# Nanobody variants against a Bacillus cereus group SH3 domain-containing protein

The target is an SH3 domain-containing protein from the Bacillus cereus group.

Target sequence: GNAPEPTPPSNDGVGVVTITADVLRVRTGPGTNYGIVKNVHQGETYQSWGIQNGWYNVGGDQWVSGEYVRFKG

Starting nanobody, numbered sequentially along the chain: EVQLLESGGGLVQPGGSLRLSCAASGFTISSYDMSWVRQAPGKGPEWVSGIMGDNGSTLYAASVKGRFTISRDNSKNTLYLQMNSLRAEDTAVYYCARASEEALSANAEPRGQGTLVTVSS

Here is the predicted structure of the unmutated complex.
């Protein structure tokens, strides 16, 4: 959409992620040092808004580790 | 050093039961998410069940839900899998695995050497 986000440096990580782990934690930031929000499950898909530190942003303060997703840009 | 040792496998008839055990050393199992993973002959690994370290919540693959129960005894640092109503398709080597901080998956490491369960009429 036309959301007023900062100018991203690239389209890296913008696209769709599909969860490949059987269960995957969602965290409030891009790293294991951030708090846990919820769990998501294998086969679920989410819009990704970018990648940071190997983690995909799936909306707001919700991030998933890139080790456990399949990304399509 | 992290070690996991599975036991309790064997030959059982369809409809039978087994309880698998996984003795853990080098870490405290209640501090980690833990899983059972199985690998049938000629197939890739399949995640079976998990228990979340932070709250003890249990999770099951659809193929085993209602028949298998994961549990742990933190005083013995041991994970269990009670398997009831066993079917031929449950035949596999069963592995206990420590999950990553982020995920429960069939590819989890570290894991033990496994214990063979054969369900045969």
């Amino acid at each position: 959409g036309n959301a007023p986000e900062p100018t991203p440096p690239s389209n890296d990580g913008v696209g769709v992620v599909t969860i490949t782990a059987d269960v995957l934690r969602v965290r409030t930031g891009p790293g294991t040092n951030y708090g846990i929000v919820k769990n998501v499950h294998q086969g679920e898909t989410y819009q990704s808004w970018g990648i940071q530190n190997g983690w995909y942003n799936v909306g707001g303060d919700q991030w998933v580790s890139g080790e456990y997703v399949r990304f399509k840009g | 050093e992290v070690q996991l040792l599975e036991s309790g496998g064997g030959l059982v008839q369809p409809g039978g039961s087994l309880r698998l055990s996984c003795a853990a050393s080098g870490f405290t199992i209640s501090s980690y998410d833990m899983s059972w993973v199985r690998q049938a002959p000629g197939k890739g690994p399949e995640w079976v069940s998990g228990i979340m370290g932070d709250n003890g919540s249990t999770l099951y693959a659809a193929s085993v839900k209602g028949r298998f129960t994961i549990s742990r005894d933190n005083s013995k640092n041991t994970l269990y899998l009670q398997m009831n109503s066993l079917r031929a398709e449950d035949t596999a080597v069963y592995y206990c695995a420590r999950a990553s901080e982020e995920a429960l998956s069939a590819n989890a490491e570290p894991r033990g050497q496994g214990t063979l369960v054969t369900v045969s009429s």

All structures here are computed, and every effect on binding is a judgment from the modelled interface, not a measurement.

## E102N and L104M

The first design changes two CDR3 residues. Binder Glu102 rests against target Thr32, Trp55, Ser65 and Tyr68 and pairs backbone to backbone with Arg25. Binder Leu104 lies on target Val23 and hydrogen bonds to the main chain of Asp22 and Val23.

Together the changes are predicted to be beneficial, and this design becomes the baseline. Asn102 keeps the backbone pairing and hydrogen bonds to target Arg27 but leaves Ser65 and Tyr68, while Met104 repeats leucine's contacts. Binder Glu101 loses its backbone bond to target Arg25. This comparison alone cannot assign the gain to either change.

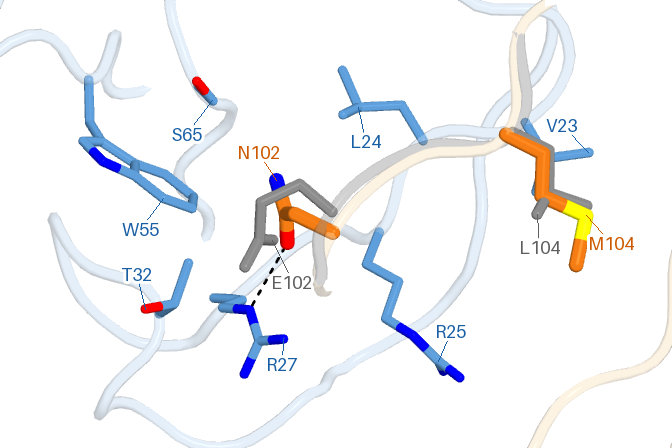
E102N and L104M, with old side chains in gray and new ones in orange, near target Val23, Arg25, Arg27 and Trp55 in blue. Only one of the repeated predictions is pictured each time, with dashes for its possible hydrogen bonds; the text follows the consensus of the predictions, so the two can differ.

## N102E

Glutamate returns in place of binder Asn102, which hydrogen bonds to target Arg27 and touches Thr32 and Trp55.

The change is predicted to be beneficial and is carried forward. Glu102 forms a salt bridge with target Arg27 and regains Tyr68, so charge pairing probably helps. The baseline now differs from the start only by L104M, which credits methionine with a predicted gain, although its unchanged contacts do not explain why.

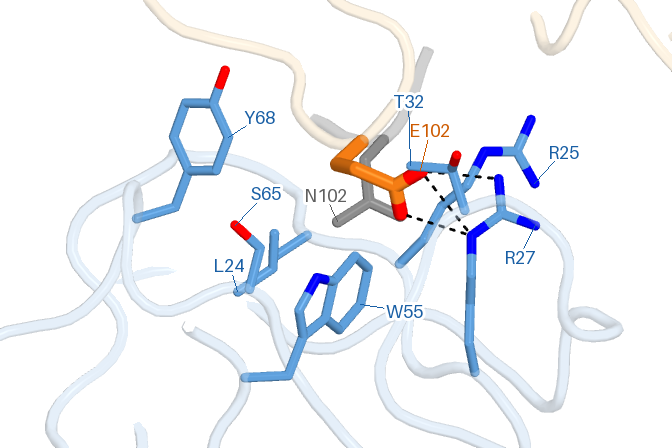
N102E among target Arg25, Arg27, Thr32, Trp55 and Tyr68.

## E102T

Threonine replaces binder Glu102, which pairs with target Arg27 and lies against Thr32, Trp55 and Tyr68.

The predicted effect is strongly deleterious, so the baseline stands. The nanobody cannot be placed reliably on the target, leaving no contacts to interpret. Losing the charge and branching close to the paired backbone may both contribute.

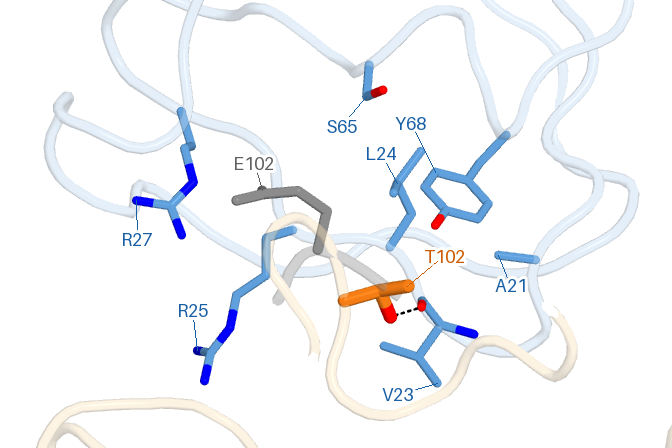
E102T with target Arg25, Arg27, Ser65 and Tyr68.

## E102V

Valine takes the place of the same binder glutamate, the salt-bridge partner of target Arg27.

This is predicted to be deleterious and is not kept. Val102 holds the backbone pairing with target Arg25 and touches Trp55, Ser65 and Tyr68, but the salt bridge disappears, as does the hydrogen bond from binder Ser100 to target Tyr68. New contacts from the binder's Glu101 backbone to target Arg27, and from binder Ala103 to target Leu24, apparently fail to compensate.

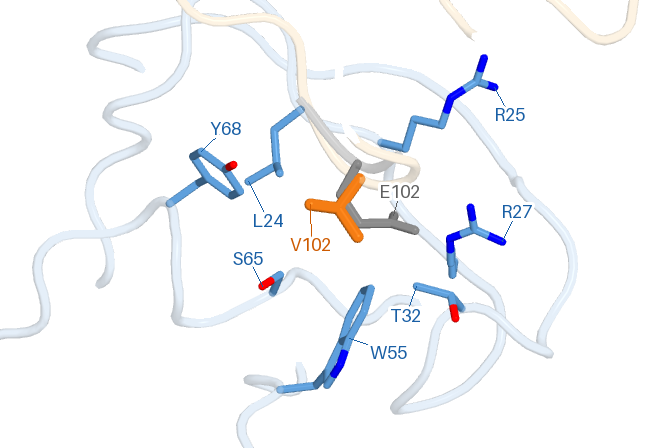
E102V beside target Arg27, Trp55, Ser65 and Tyr68.

## S100M and E102Q

Binder Ser100, which hydrogen bonds to target Tyr68, becomes methionine, and binder Glu102, paired with target Arg27, becomes glutamine.

The combination is predicted to be strongly deleterious, and neither change is retained. Met100 only grazes Tyr68. Gln102 still touches target Thr32 and Tyr68 but leaves Arg27 and Trp55, hydrogen bonding to Glu67 instead. The missing hydroxyl, the missing charge or both could be responsible.

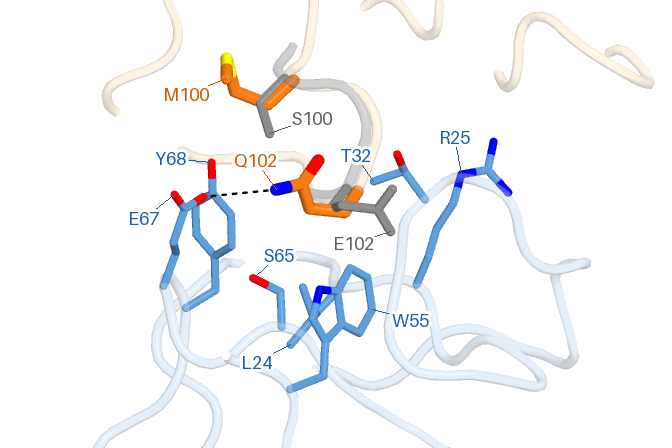
S100M and E102Q with target Thr32, Trp55, Glu67 and Tyr68.

## L59Y

In CDR2, tyrosine replaces binder Leu59, which sits against target Val23.

The prediction is neutral, and leucine stays. Tyr59 keeps Val23, reaches target His41 and hydrogen bonds to Asn39, while binder Ala106 loses its backbone bond to target Asp22. The gains and the loss may cancel, so added contacts need not mean a better interface.

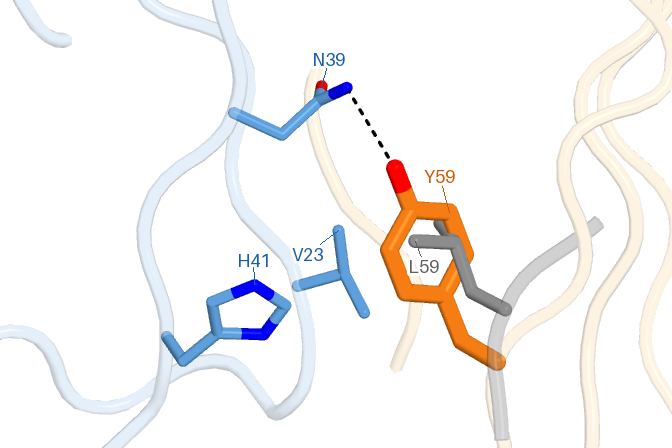
L59Y near target Val23, Asn39 and His41.

## E101Y and E102D

Binder Glu101, which touches target Thr32 and bonds through its backbone to Arg25, becomes tyrosine. Its neighbor Glu102, the partner of target Arg27, shortens to aspartate.

A strongly deleterious effect is predicted, leaving the baseline unchanged. Tyr101 keeps the backbone bond but loses Thr32. Asp102 retains the backbone pairing and target Trp55, without Arg27, Thr32 or Tyr68. These losses plausibly account for the drop, though the two changes cannot be separated here.

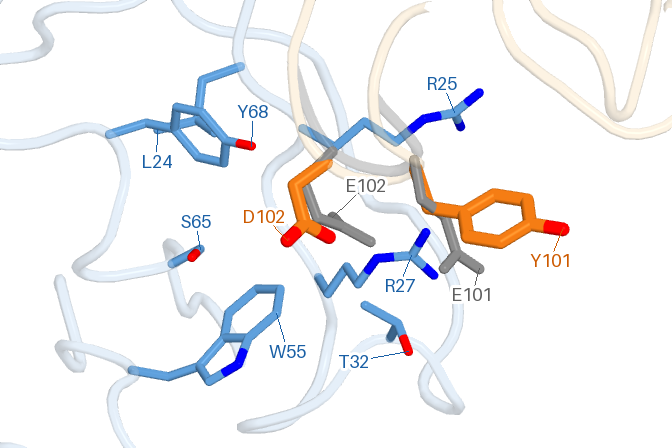
E101Y and E102D beside target Arg25, Arg27, Thr32 and Trp55.

## E101D and E102D

Both binder glutamates become aspartate. In the baseline each touches target Thr32, and Glu102 also reaches target Arg27, Trp55 and Tyr68.

The pair is predicted to be deleterious and is set aside. Asp102 makes the salt bridge with Arg27, and the backbone of Asp101 bonds to that arginine instead of Arg25. Neither touches Thr32 or Tyr68. Since charge is conserved, shorter reach at one or both positions is the likely cost.

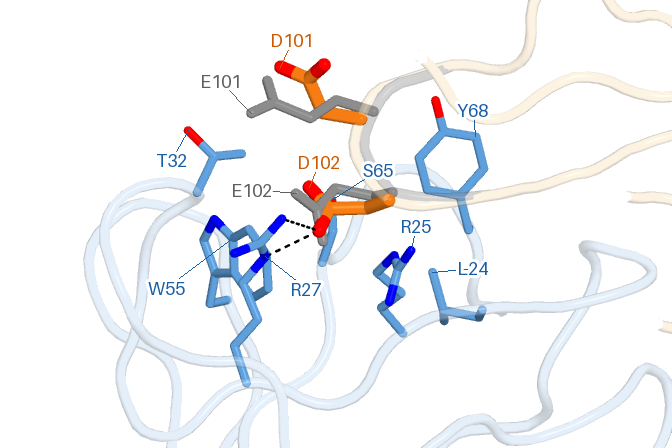
E101D and E102D with target Arg25, Arg27, Thr32 and Tyr68.

## M104Y and S105K

Tyrosine replaces binder Met104, which covers target Val23 and pairs with the backbone of Asp22 and Val23. Lysine replaces binder Ser105, which only brushes Asp22.

These changes are predicted to be strongly deleterious, and both are dropped. No dependable binding arrangement emerges in the model. A hydroxyl at 104 or a long, charged side chain at 105 might fit poorly, but there are no contacts to decide between them.

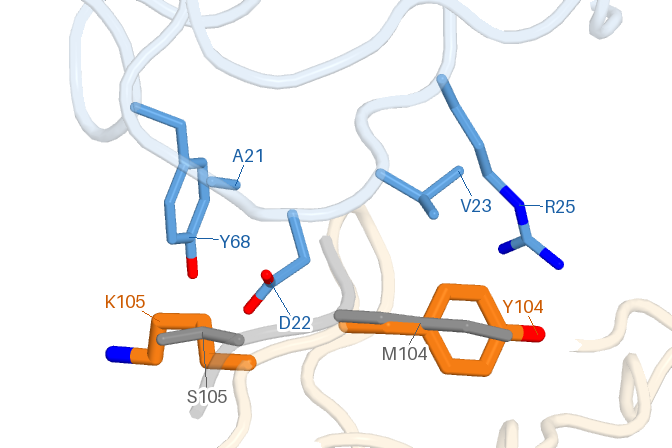
M104Y and S105K near target Ala21, Asp22, Val23 and Tyr68.

## E101L

Leucine replaces binder Glu101, which leans on target Thr32 and makes a backbone hydrogen bond to Arg25.

The change is predicted to be deleterious, so glutamate remains. Leu101 preserves the backbone bond but no longer touches Thr32. This suggests that the position prefers a longer side chain with a polar end.

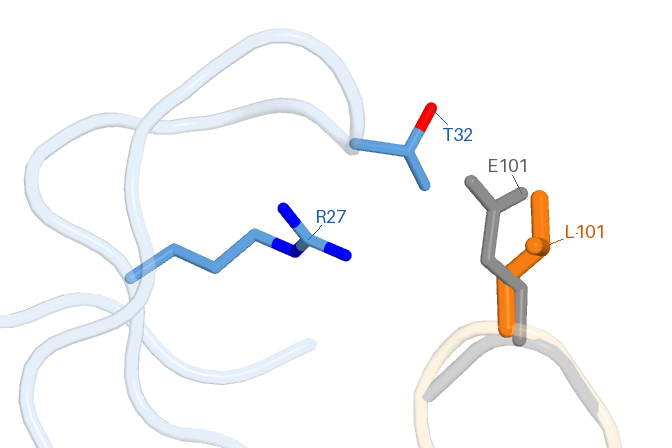
E101L beside target Arg27 and Thr32.

## M52R and M104F

Binder Met52, a CDR2 residue lying against target Arg25, becomes arginine. Binder Met104, over target Val23, becomes phenylalanine.

The pair is predicted to be beneficial and forms the new baseline. Phe104 keeps the backbone pairing and the Val23 contact. Arg52 still lies against Arg25, bringing like charges close, and binder Asp54 loses its salt bridge to that target arginine. The ring may cover Val23 well enough to outweigh an electrostatic cost, but neither change is tested alone, and the contacts do not explain the gain.

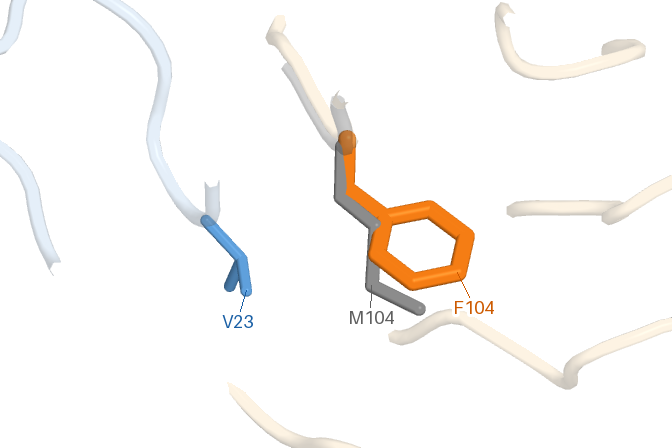
M104F next to target Val23.

## S105T

Binder Ser105, which touches target Ala21 in this baseline, becomes threonine.

A beneficial effect is predicted, and the change joins the baseline. Thr105 keeps Ala21 and also meets target Tyr68. The extra methyl group probably adds packing while the side chain stays compact.

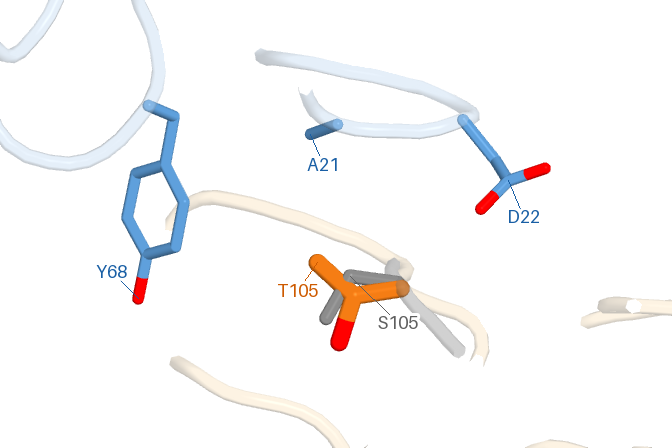
S105T among target Ala21, Asp22 and Tyr68.

## E102D

Aspartate replaces binder Glu102, this time alone. The glutamate pairs with target Arg27 and contacts Thr32, Trp55 and Tyr68.

The change is predicted to be neutral, and the baseline keeps glutamate. Asp102 gives up Thr32 and Tyr68 and settles against target Arg25, retaining the salt bridge, the backbone pairing and Trp55. Charge seems to matter more than length here. That hints at position 101 as the liability in the earlier designs containing Asp102, although their baseline was different.

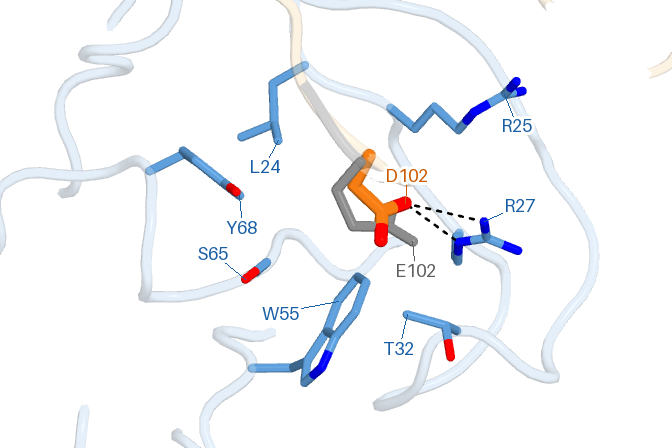
E102D with target Arg25, Arg27, Thr32, Trp55 and Tyr68.

## R52M and S100Y

Binder Arg52, which adjoins target Arg25 and now hydrogen bonds to Asn39, reverts to methionine. Binder Ser100, bonded to target Tyr68, becomes tyrosine.

The prediction is strongly deleterious, and neither change is adopted. Met52 touches Arg25 without the Asn39 bond, and Tyr100 makes only glancing contact with Tyr68. Both designs that enlarge Ser100 lose its hydrogen bond, suggesting a need for a small polar residue, but each carries a second change that could contribute.

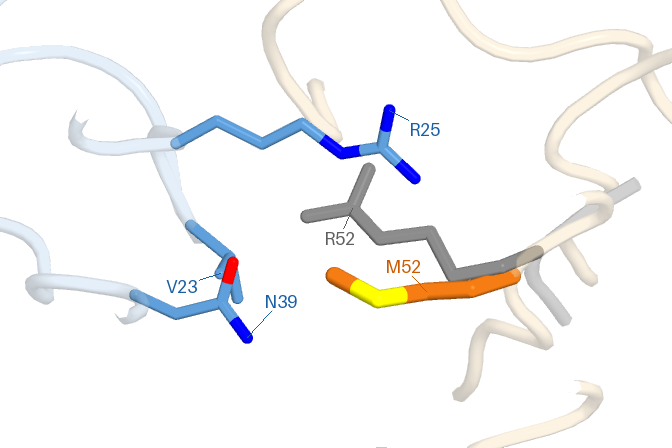
R52M near target Val23, Arg25 and Asn39.

## E101R

Arginine reverses the charge of binder Glu101, which contacts target Thr32 and, through its backbone, Arg25.

This is predicted to be neutral, so the baseline holds. Arg101 keeps these contacts and adds a hydrogen bond to Thr32. The sign of the charge therefore seems unimportant. Glutamate and arginine are both long and polar and both reach Thr32, which leucine, tyrosine and aspartate do not.

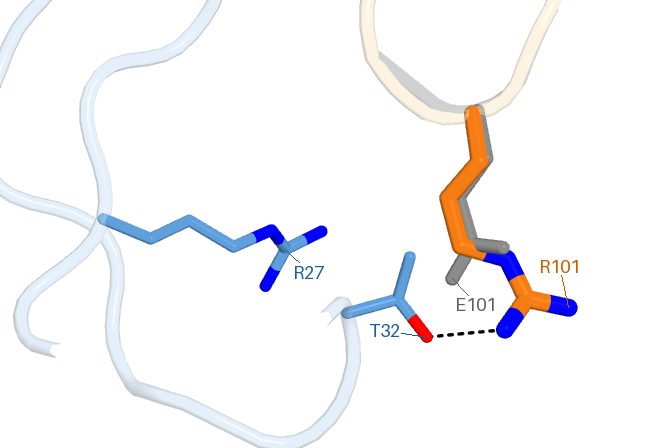
E101R beside target Arg27 and Thr32.

## A103M

Methionine replaces binder Ala103, which sits against target Tyr68.

The change is predicted to be strongly deleterious, and alanine is kept. The model gives no trustworthy placement for the binder. Position 103 lies between two residues that pair with the target's backbone, so a larger side chain may keep the loop from seating.

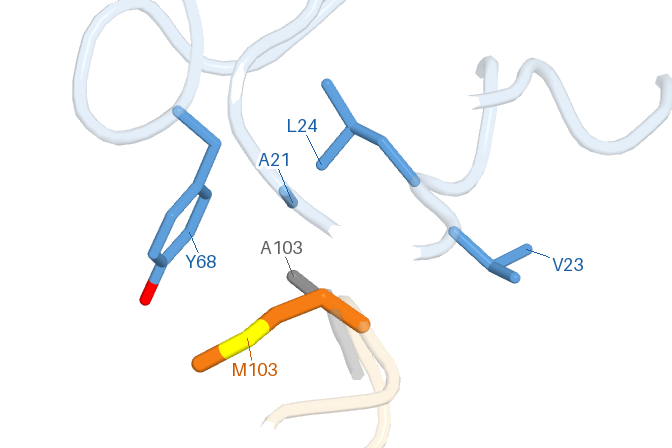
A103M with target Ala21, Val23, Leu24 and Tyr68.

## E101G and E102D

Binder Glu101, in contact with target Arg25 and Thr32, becomes glycine, while binder Glu102, paired with target Arg27, becomes aspartate.

Together they are predicted to be deleterious and are not carried forward. Asp102 holds its salt bridge, but Gly101 has no consistent contact with the target, and binder Asp33 in CDR1 loses its salt bridge to Arg25. Because E102D alone is neutral on this baseline, glycine is the likely cause, perhaps through lost packing and a more flexible loop.

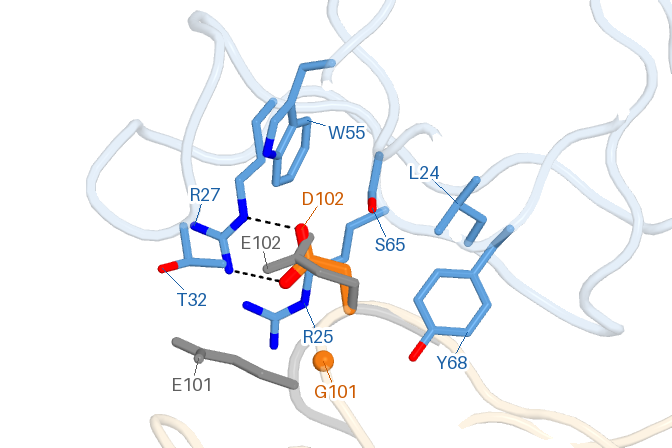
E101G and E102D among target Arg25, Arg27, Thr32 and Trp55.

## M52R, L104F and S105T

The best design carries these three changes from the start. Its interface is modelled with confidence and is predicted to be far better than that of the starting nanobody.

Final sequence: EVQLLESGGGLVQPGGSLRLSCAASGFTISSYDMSWVRQAPGKGPEWVSGIRGDNGSTLYAASVKGRFTISRDNSKNTLYLQMNSLRAEDTAVYYCARASEEAFTANAEPRGQGTLVTVSS

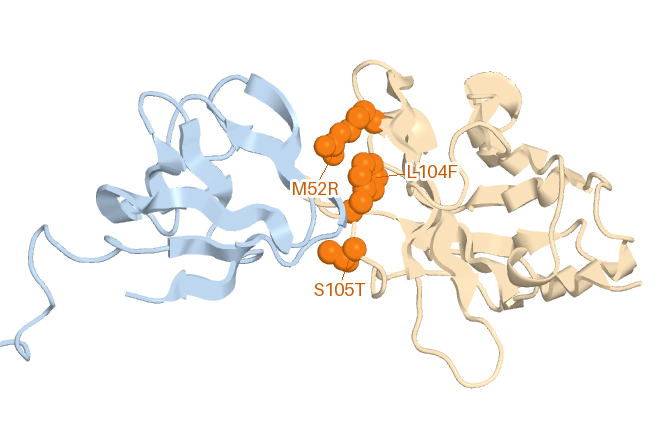
The whole final complex, with the target in pale blue, the binder in pale orange and the side chains that differ from the start as orange spheres.

## What the target wants from a binder

The predictions favor a CDR3 that runs along the target strand from Asp22 to Arg25, pairing backbone to backbone through binder positions 102 and 104. Position 102 does best with an acid, glutamate or aspartate, facing target Arg27. Position 104 suits a hydrophobic side chain over target Val23: methionine ranks above leucine, and phenylalanine appears in the best design, though its contribution is not separated from that of binder Arg52.

Around target Tyr68, the models prefer compact binder residues: Ser100 for its hydrogen bond, and Ala103 and Thr105 for packing. Position 101 favors a long polar side chain of either charge that reaches target Thr32. Outside CDR3, binder Asp33 pairs with target Arg25, binder Arg52 bonds to target Asn39, and framework Trp47 covers target Asp22 and Val23. Asp33 and Trp47 are never varied, so their importance is untested.

The predictions argue against uncharged residues at 102, leucine or glycine at 101, and methionine at 103. Large residues at 100, and Tyr104 with Lys105, also look unfavorable, though that evidence comes only from paired changes.